Student: The target is UPF0342 protein BT9727_0768 from Bacillus thuringiensis subsp. konkukian.

Target sequence: MTKNIHDVAYELQKAIAENDDFKTLKESYAAVQADAASKNLFDEFRTMQLSLQQKMMQGQEITEEDNQQAQEVVVRIQQDAKITKLMETEQRLNVVIGDVNKIIMKPLEELYSAQQQA

Starting binder: NDMETAQLLNRIYNFVVRIANKFIGRRGRKFARGEEDTPEEKRELRKLLRVIERLEQYMRKNEAVAGPALRRIIEEMFRMLRLFKAMARAV

Computed backbone of the complex, before any changes:
């Protein structure tokens, strides 16, 4: 009996949307946006993240100066309780999504591993 | 600082993975139709592989100073990026 892969994917989507950490993520994000100091600091973090992304997309080197500037923002983020709560929640969700991706990709991983050995 | 560094890396990694998945999906549909890559699509593949290499370089810098938990996260990212590169080259 063959299951419809798209129907199964929609059940997964529903499970993600009902996940408690997903609900907490929405609440944590709202808390950061409601506090001007936390919002401004998180905007700095996002701007720095996007800058690093753009440099990678353009083939530019991430310099030691870039890394030092990123770490300075990270240190300040670490000291903000609202942003830290948001990031902890994101990390828990990243683990869940990562586990799902690993399960989904397992057949392809096994196929490509067999080809490399052949 | 490892948790915040992990989230920075996760955000960039997820962006790169979205690009990679979009590329692989588009090529898979073209392959199913018997279509070959255009010169533009071949350039896009080379660009994607360079972006992945830049991300991997940054991941290595962070891994060198990471505690055990962040190191494990980075190693899983490396494993997945190797798979994406293999899939991109196979199609």
């Amino acid at each position: 009996m063959t299951k419809n892969i798209h129907d199964v994917a929609y059940e997964l989507q529903k499970a993600i949307a009902e996940n408690d950490d997903f609900k907490t993520l929405k609440e944590s994000y709202a808390a950061v946006q409601a506090d001007a100091a936390s919002k401004n600091l998180f905007d700095e973090f996002r701007t720095m993240q996007l800058s690093l992304q753009q440099k990678m997309m353009q083939g530019q080197e991430i310099t030691e100066e870039d890394n030092q500037q990123a770490q300075e923002v990270v240190v300040r983020i670490q000291q903000d309780a609202k942003i830290t709560k948001l990031m902890e929640t994101e990390q828990r969700l990243n683990v869940v999504i990562g586990d799902v991706n690993k399960i989904i990709m397992k057949p392809l991983e096994e196929l490509y591993s067999a080809q490399q050995q052949a | 600082n490892d948790m915040e560094t992990a989230q920075l890396l996760n955000r960039i990694y997820n962006f790169v993975v979205r690009i990679a998945n979009k590329f692989i999906g588009r090529r898979g549909r073209k392959f199913a139709r018997g279509e070959e890559d255009t010169p533009e699509e071949k350039r896009e593949l080379r660009k994607l592989l360079r972006v992945i290499e830049r991300l991997e370089q940054y991941m290595r810098k962070n891994e060198a100073v990471a505690g055990p938990a962040l190191r494990r996260i980075i190693e899983e990212m490396f494993r997945m990026l190797r798979l994406f590169k293999a899939m991109a080259r196979a199609v």

Tutor: Every structure and every effect on binding here comes from computation, not from experiment.

Student: Suppose someone swaps in M3N and E4H. Is that an upgrade for binding?

Tutor: No, the prediction is more of a wash. In the binder's first helix, Met3 rests against the target's Thr84, Met87 and Glu88, whereas Asn3 finds no lasting partner. His4 adds a hydrogen bond to target Thr84, which may compensate. The starting binder remains our reference, the best design so far.

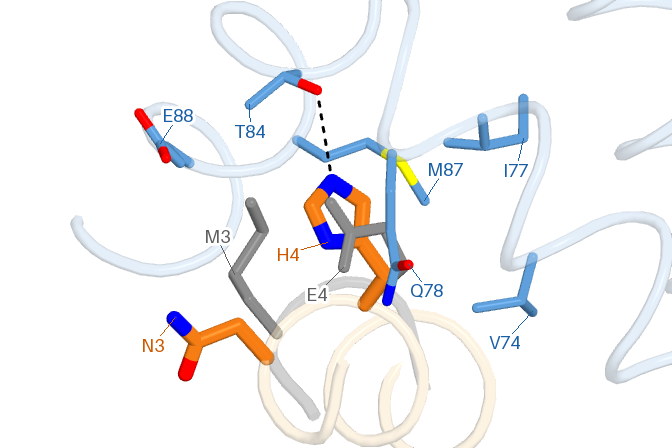
E4H and M3N near target Ile77, Gln78, Thr84, Met87 and Glu88, with old side chains gray, new ones orange and target residues blue. Dashes in these pictures mark polar contacts in a single prediction; some don't hold up in repeat predictions, and the text doesn't count them.

Student: Is the E4Q, F15L variant a weaker or stronger partner?

Tutor: Far weaker, it appears from the prediction. In the reference, Glu4 touches target Ile77, Gln78 and Met87, and Phe15 covers target Gln53 and Met57. Losing the aromatic ring may matter, but the variant cannot be placed reliably, so neither mutation can be singled out.

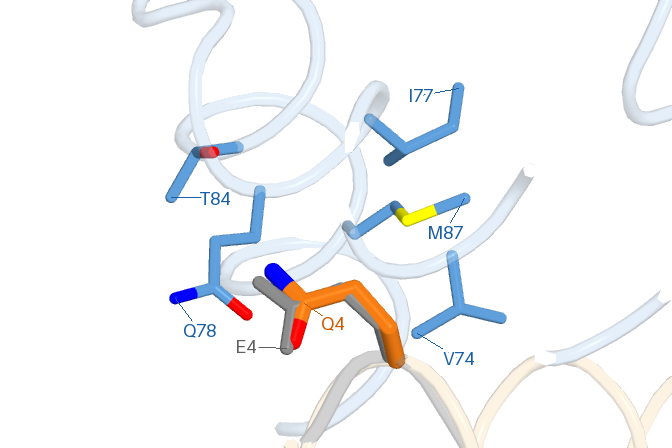
E4Q beside target Ile77, Gln78 and Met87.

Student: Imagine a version differing from the reference only by I12N and R54W. How does its affinity compare?

Tutor: Its predicted affinity is much lower. Binder Ile12 sits among target Leu52, Gln53 and Met56, while Arg54 hydrogen-bonds to the backbone of target Gly59. Polar asparagine probably suits that greasy patch poorly, though there is no trustworthy model of the new contacts.

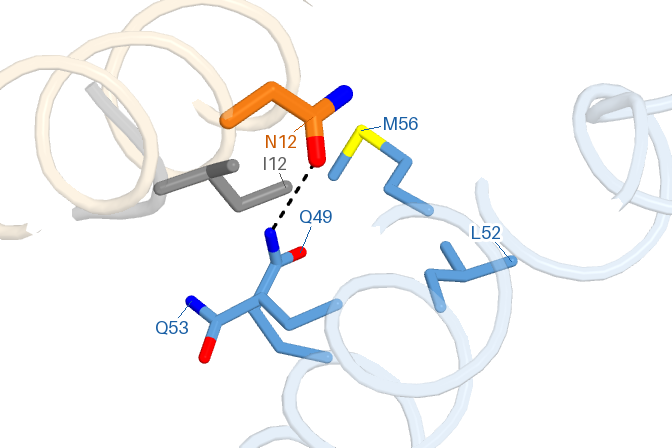
I12N beside target Leu52, Gln53 and Met56.

Student: What is your best estimate for L8H with M80V: strengthened, weakened or preserved binding?

Tutor: Greatly weakened, by the computed estimate. Binder Leu8 nestles against target Phe45, Met48, Gln49 and Leu52, and Met80 meets target Met105. Histidine may be too polar for its largely hydrophobic site, but how this design would sit is uncertain.

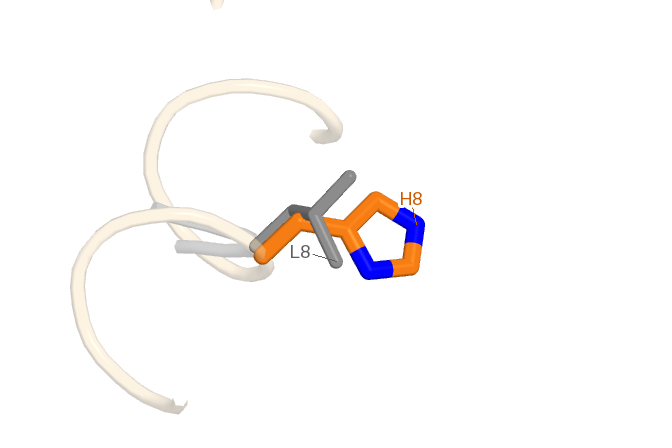
L8H, with the old binder laid onto the new pose and no target residue close enough to draw.

Student: Is binding lost with A6L and L55Y?

Tutor: Yes, predicted binding declines sharply. Leu6 makes fuller contact with target Gln91, and Tyr55 touches target Met56 as leucine does. However, binder Met3 and Glu4 both lose target Met87. The added bulk may shift the binder, though these contacts hardly explain so large a drop.

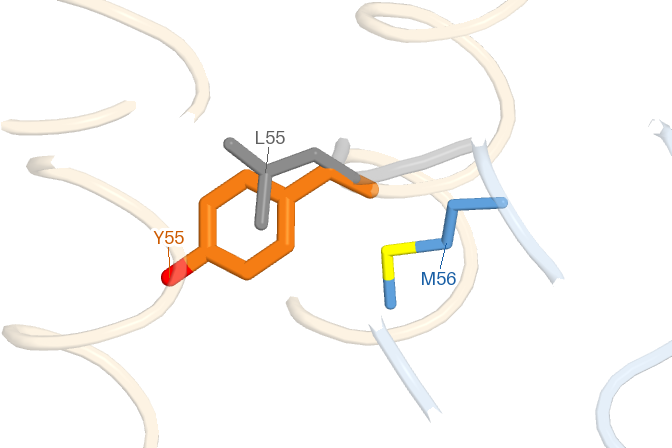
L55Y beside target Met56.

Student: Does binding rise after I12L and K61R?

Tutor: Yes, it rises in the prediction, and this design becomes the reference. Leu12 keeps isoleucine's target partners, Leu52, Gln53 and Met56. In the second helix, Lys61 only grazes the target, whereas Arg61 hydrogen-bonds to the backbone of target Ile62 and lies against Glu64 and Asn67. Arginine's broad, positive tip plausibly suits this acidic, polar spot, although either mutation could contribute.

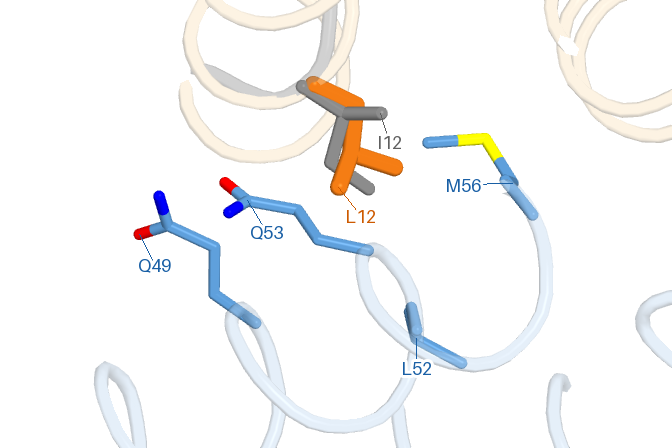
I12L beside target Leu52, Gln53 and Met56.

Student: Would swapping in R61E and L83I be an upgrade?

Tutor: No, a large predicted downgrade. Glu61 hydrogen-bonds to target Asn67 but gives up the backbone bond to Ile62, and its negative charge may be unwelcome near target Glu64. In the third helix, Ile83 keeps target Glu109 but loses Met105.

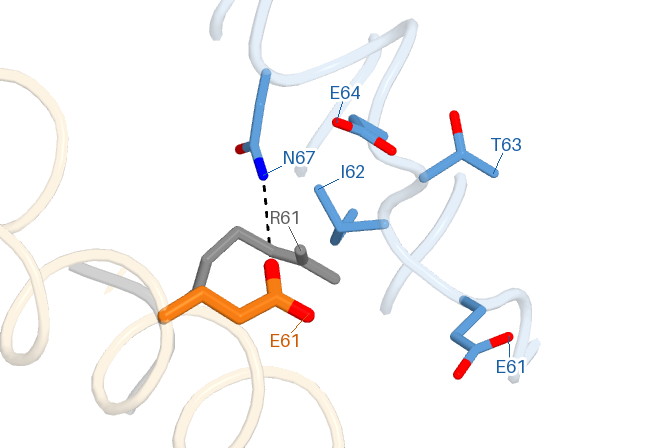
R61E beside target Ile62, Glu64 and Asn67.

Student: Is the R54A, L83I variant a weaker or stronger partner?

Tutor: Apparently neither, as modelled. Ala54 retains target Met56 but drops arginine's contacts with Gly59 and Gln60, so that backbone hydrogen bond looks dispensable. Ile83 again loses target Met105, which points to R61E as the likelier cause of the previous decline.

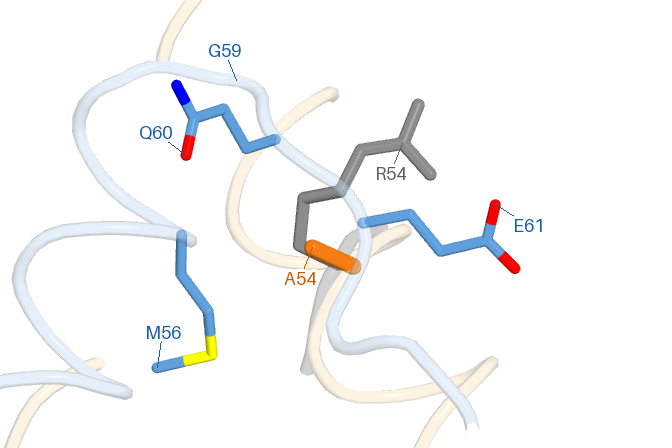
R54A beside target Met56, Gly59 and Gln60.

Student: Imagine the reference with only E4Y and R54Y. How does affinity compare?

Tutor: It is predicted to be lower. Tyr4 adds target Val74 and Thr84 to glutamate's partners, and Tyr54 adds target Glu61 to arginine's. Meanwhile, binder Gln7 loses its packing against target Gln91, and binder Arg61 against target Glu64. The rings may gain contact at their neighbours' expense.

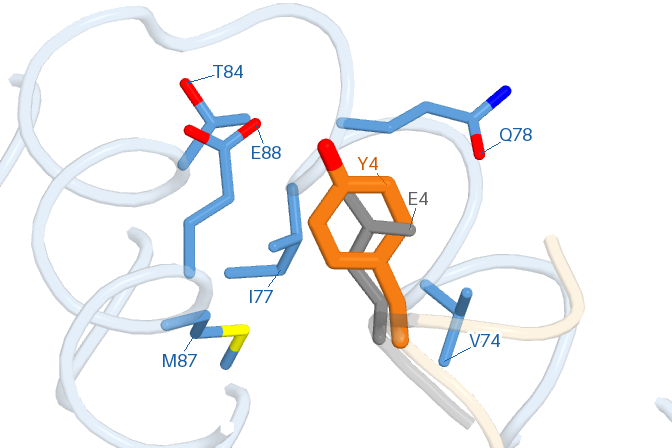
E4Y beside target Val74, Gln78, Thr84 and Met87.

Student: By your estimate, do N1V and E76W strengthen, weaken or preserve binding?

Tutor: They weaken it severely, by this prediction. Binder Asn1 hydrogen-bonds to target Gln78, and Glu76 lies against target Lys102. Valine's side chain cannot hydrogen-bond, and tryptophan removes a complementary charge. Either could matter, but no dependable arrangement emerges for this complex.

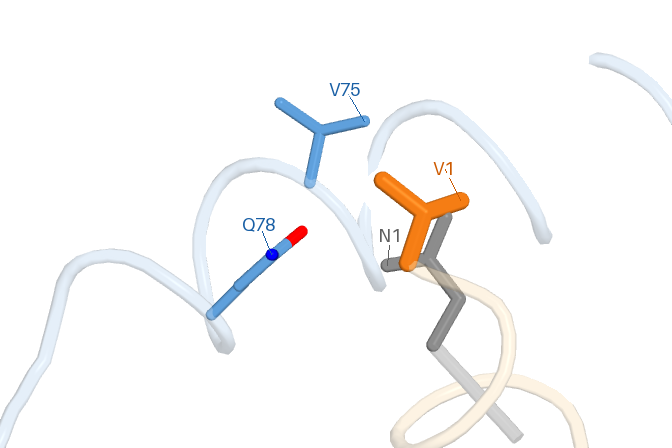
N1V beside target Val75 and Gln78.

Student: Is binding lost with Q7Y and L83K?

Tutor: No, it is predicted to be preserved. Tyr7 reaches target Phe45 and Leu86 and hydrogen-bonds to Glu90 instead of Asn94. Lys83 trades target Met105 for a salt bridge with Glu109. Binder Arg11 loses target Phe45 and its hydrogen bond to Gln49, so gains and losses may cancel.

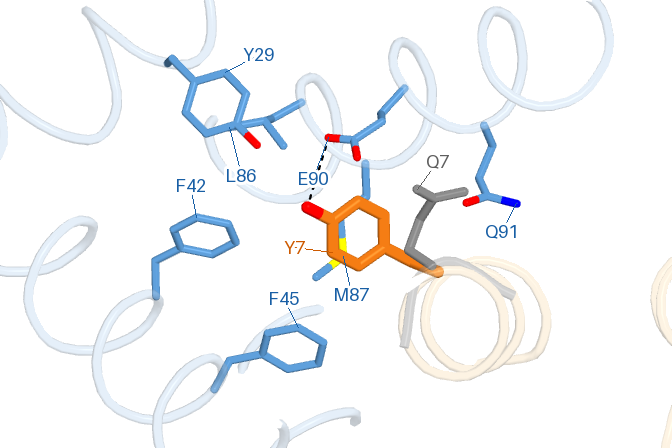
Q7Y beside target Phe45, Leu86, Met87, Glu90 and Gln91.

Student: Does binding rise after R54I and M87I?

Tutor: No, computed binding stays flat. Ile54 lacks arginine's backbone hydrogen bond but keeps target Met56, Gly59 and Gln60 and adds Ile62. The binder's Ile87 holds target Tyr112 while exchanging Met105 and Leu108 for Glu109. The reference stands.

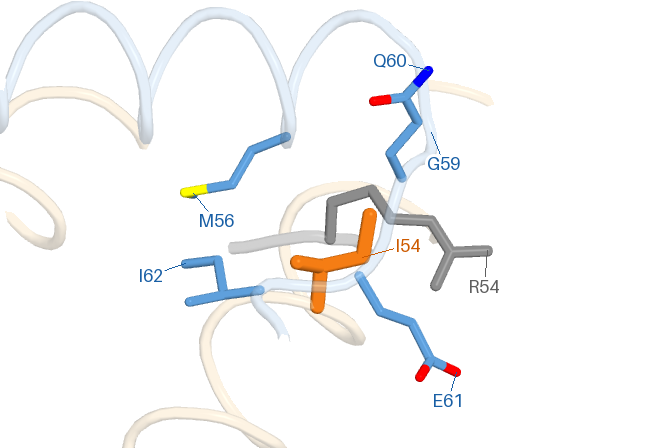
R54I beside target Met56, Gly59, Gln60 and Ile62.

Student: Suppose E4I and R54L go in. Is that an upgrade?

Tutor: Yes, a slight predicted upgrade, making this the new reference. Ile4 keeps target Gln78 and Met87 and adds Val74 and Ile77, hydrophobic neighbours that should suit it better than glutamate. Leu54 lies along target Met56 and the loop from Gly59 to Glu61, while binder Arg50 takes over the hydrogen bond to Gly59. Their separate shares are unknown.

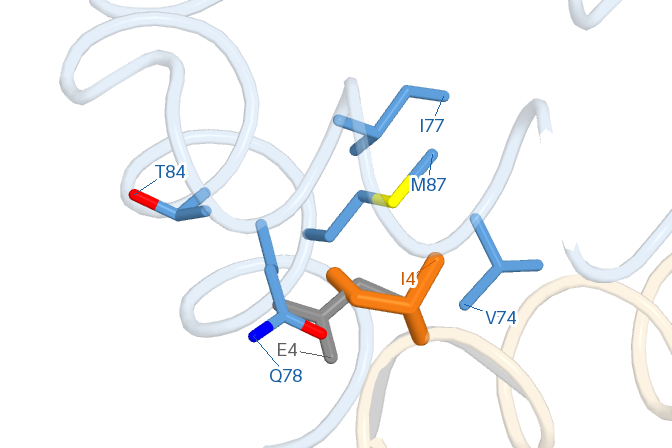
E4I beside target Val74, Ile77, Gln78 and Met87.

Student: Is the M3F, T5S variant a weaker or stronger partner?

Tutor: Weaker, it appears from the model. Phe3 keeps methionine's target partners, Met87 and Glu88, and adds Gln91. Ser5 hydrogen-bonds to target Gln71, which threonine only brushes. Binder Gln7 loses target Glu90 and Asn94, but the contacts give no clear explanation.

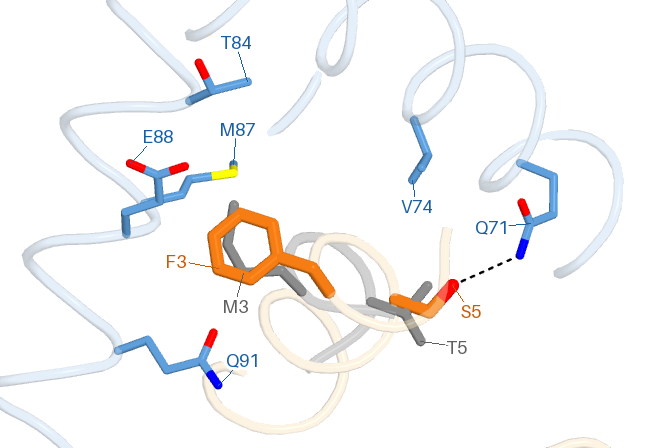
M3F and T5S beside target Gln71, Met87, Glu88 and Gln91.

Student: Imagine changing only Q7V and I19Q. How does affinity compare?

Tutor: Predicted affinity is higher, and this design becomes the reference. Val7 keeps only target Met87, giving up glutamine's hydrogen bonds to Gln91 and Asn94, while Gln19 mostly withdraws from target Met57. Binder Ala6 and Asn10 now settle against target Gln91 and Asn94, respectively. Perhaps a smaller residue at position 7 lets the helix sit closer, but neither mutation appears alone.

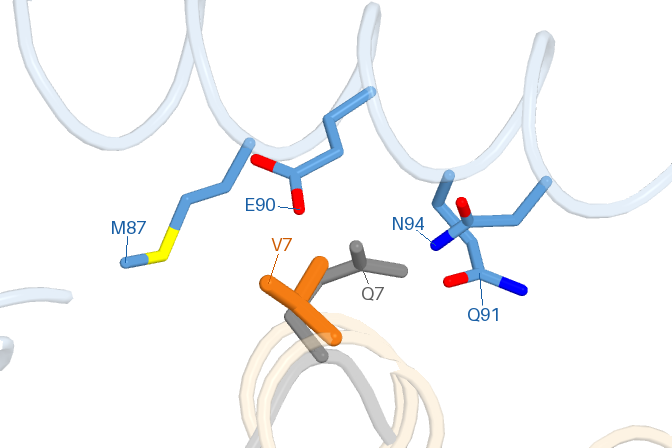
Q7V beside target Met87, Glu90, Gln91 and Asn94.

Student: Would you estimate that Y58S and L83M strengthen, weaken or preserve binding?

Tutor: They preserve it, by the computed estimate. Ser58 loses tyrosine's hydrogen bond to target Asn67 and scarcely reaches Ile62. Met83 keeps target Met105 and Glu109 but not Tyr112. The contacts don't reveal why these losses cost so little.

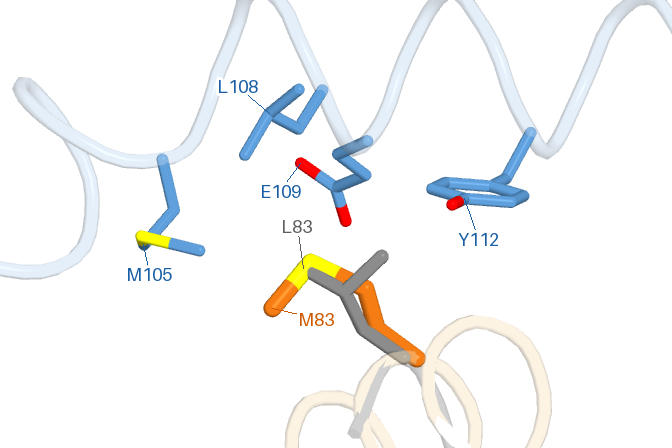
L83M beside target Met105, Glu109 and Tyr112.

Student: Is binding lost with I4Y and M80V?

Tutor: No, predicted binding holds, and the reference is unchanged. Tyr4 keeps isoleucine's partners and adds a hydrogen bond to target Thr84, while the shorter Val80 lets go of target Met105. This tolerance casts suspicion on their earlier companions, R54Y and L8H, although the surrounding sequence differs.

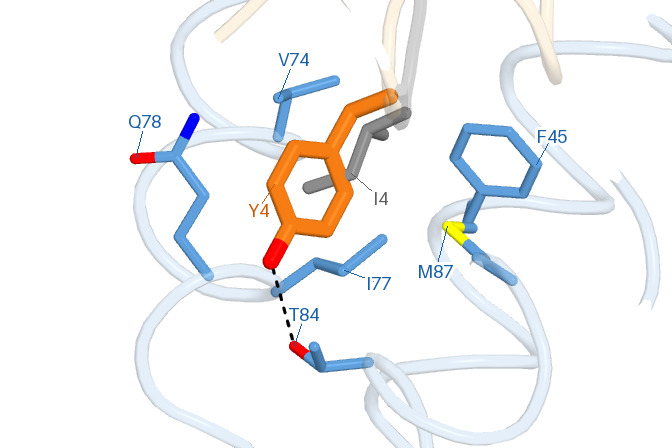
I4Y beside target Val74, Ile77, Gln78, Thr84 and Met87.

Student: Which design is best overall?

Tutor: The one carrying E4I, Q7V, I12L, I19Q, R54L and K61R, which is predicted to bind far better than the start.

Its sequence: NDMITAVLLNRLYNFVVRQANKFIGRRGRKFARGEEDTPEEKRELRKLLRVIELLEQYMRRNEAVAGPALRRIIEEMFRMLRLFKAMARAV

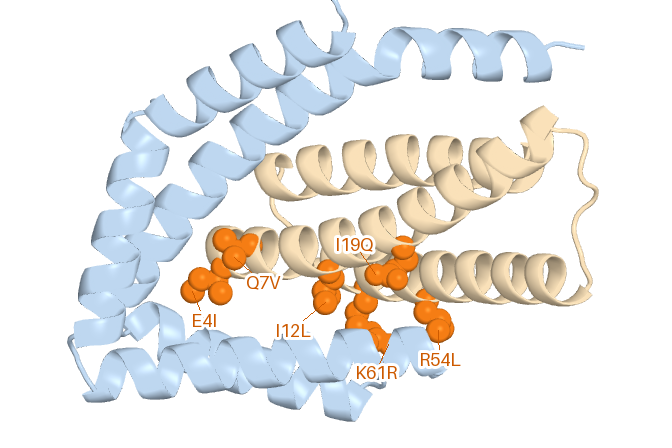
The whole final complex, with the target pale blue, the binder pale orange and side chains that differ from the start as orange spheres.

Student: What does this target want from a binder?

Tutor: The predictions favor a hydrophobic face on the first helix: Ile4 against target Val74 and Ile77, Met3 and compact Val7 against target Met87, Leu8 against target Phe45 and Met48, Leu12 against target Leu52 and Met56, and Phe15 against target Met57. Alongside them, binder Arg11 pairs with target Glu90.

On the second helix, they favor leucines at 54 and 55 around target Met56, and arginine at 61 near target Ile62 and Glu64. The third helix covers target Met105 and Tyr112 with nonpolar side chains and tolerates more variation.

Because the mutations come in pairs, the cautions are inferences. The predictions favor avoiding polar residues at binder positions 8 and 12, negative charge at 61, and loss of the ring at 15. New aromatic rings at 3, 54 or 55 appear only in poorer designs, even when they touch more of the target.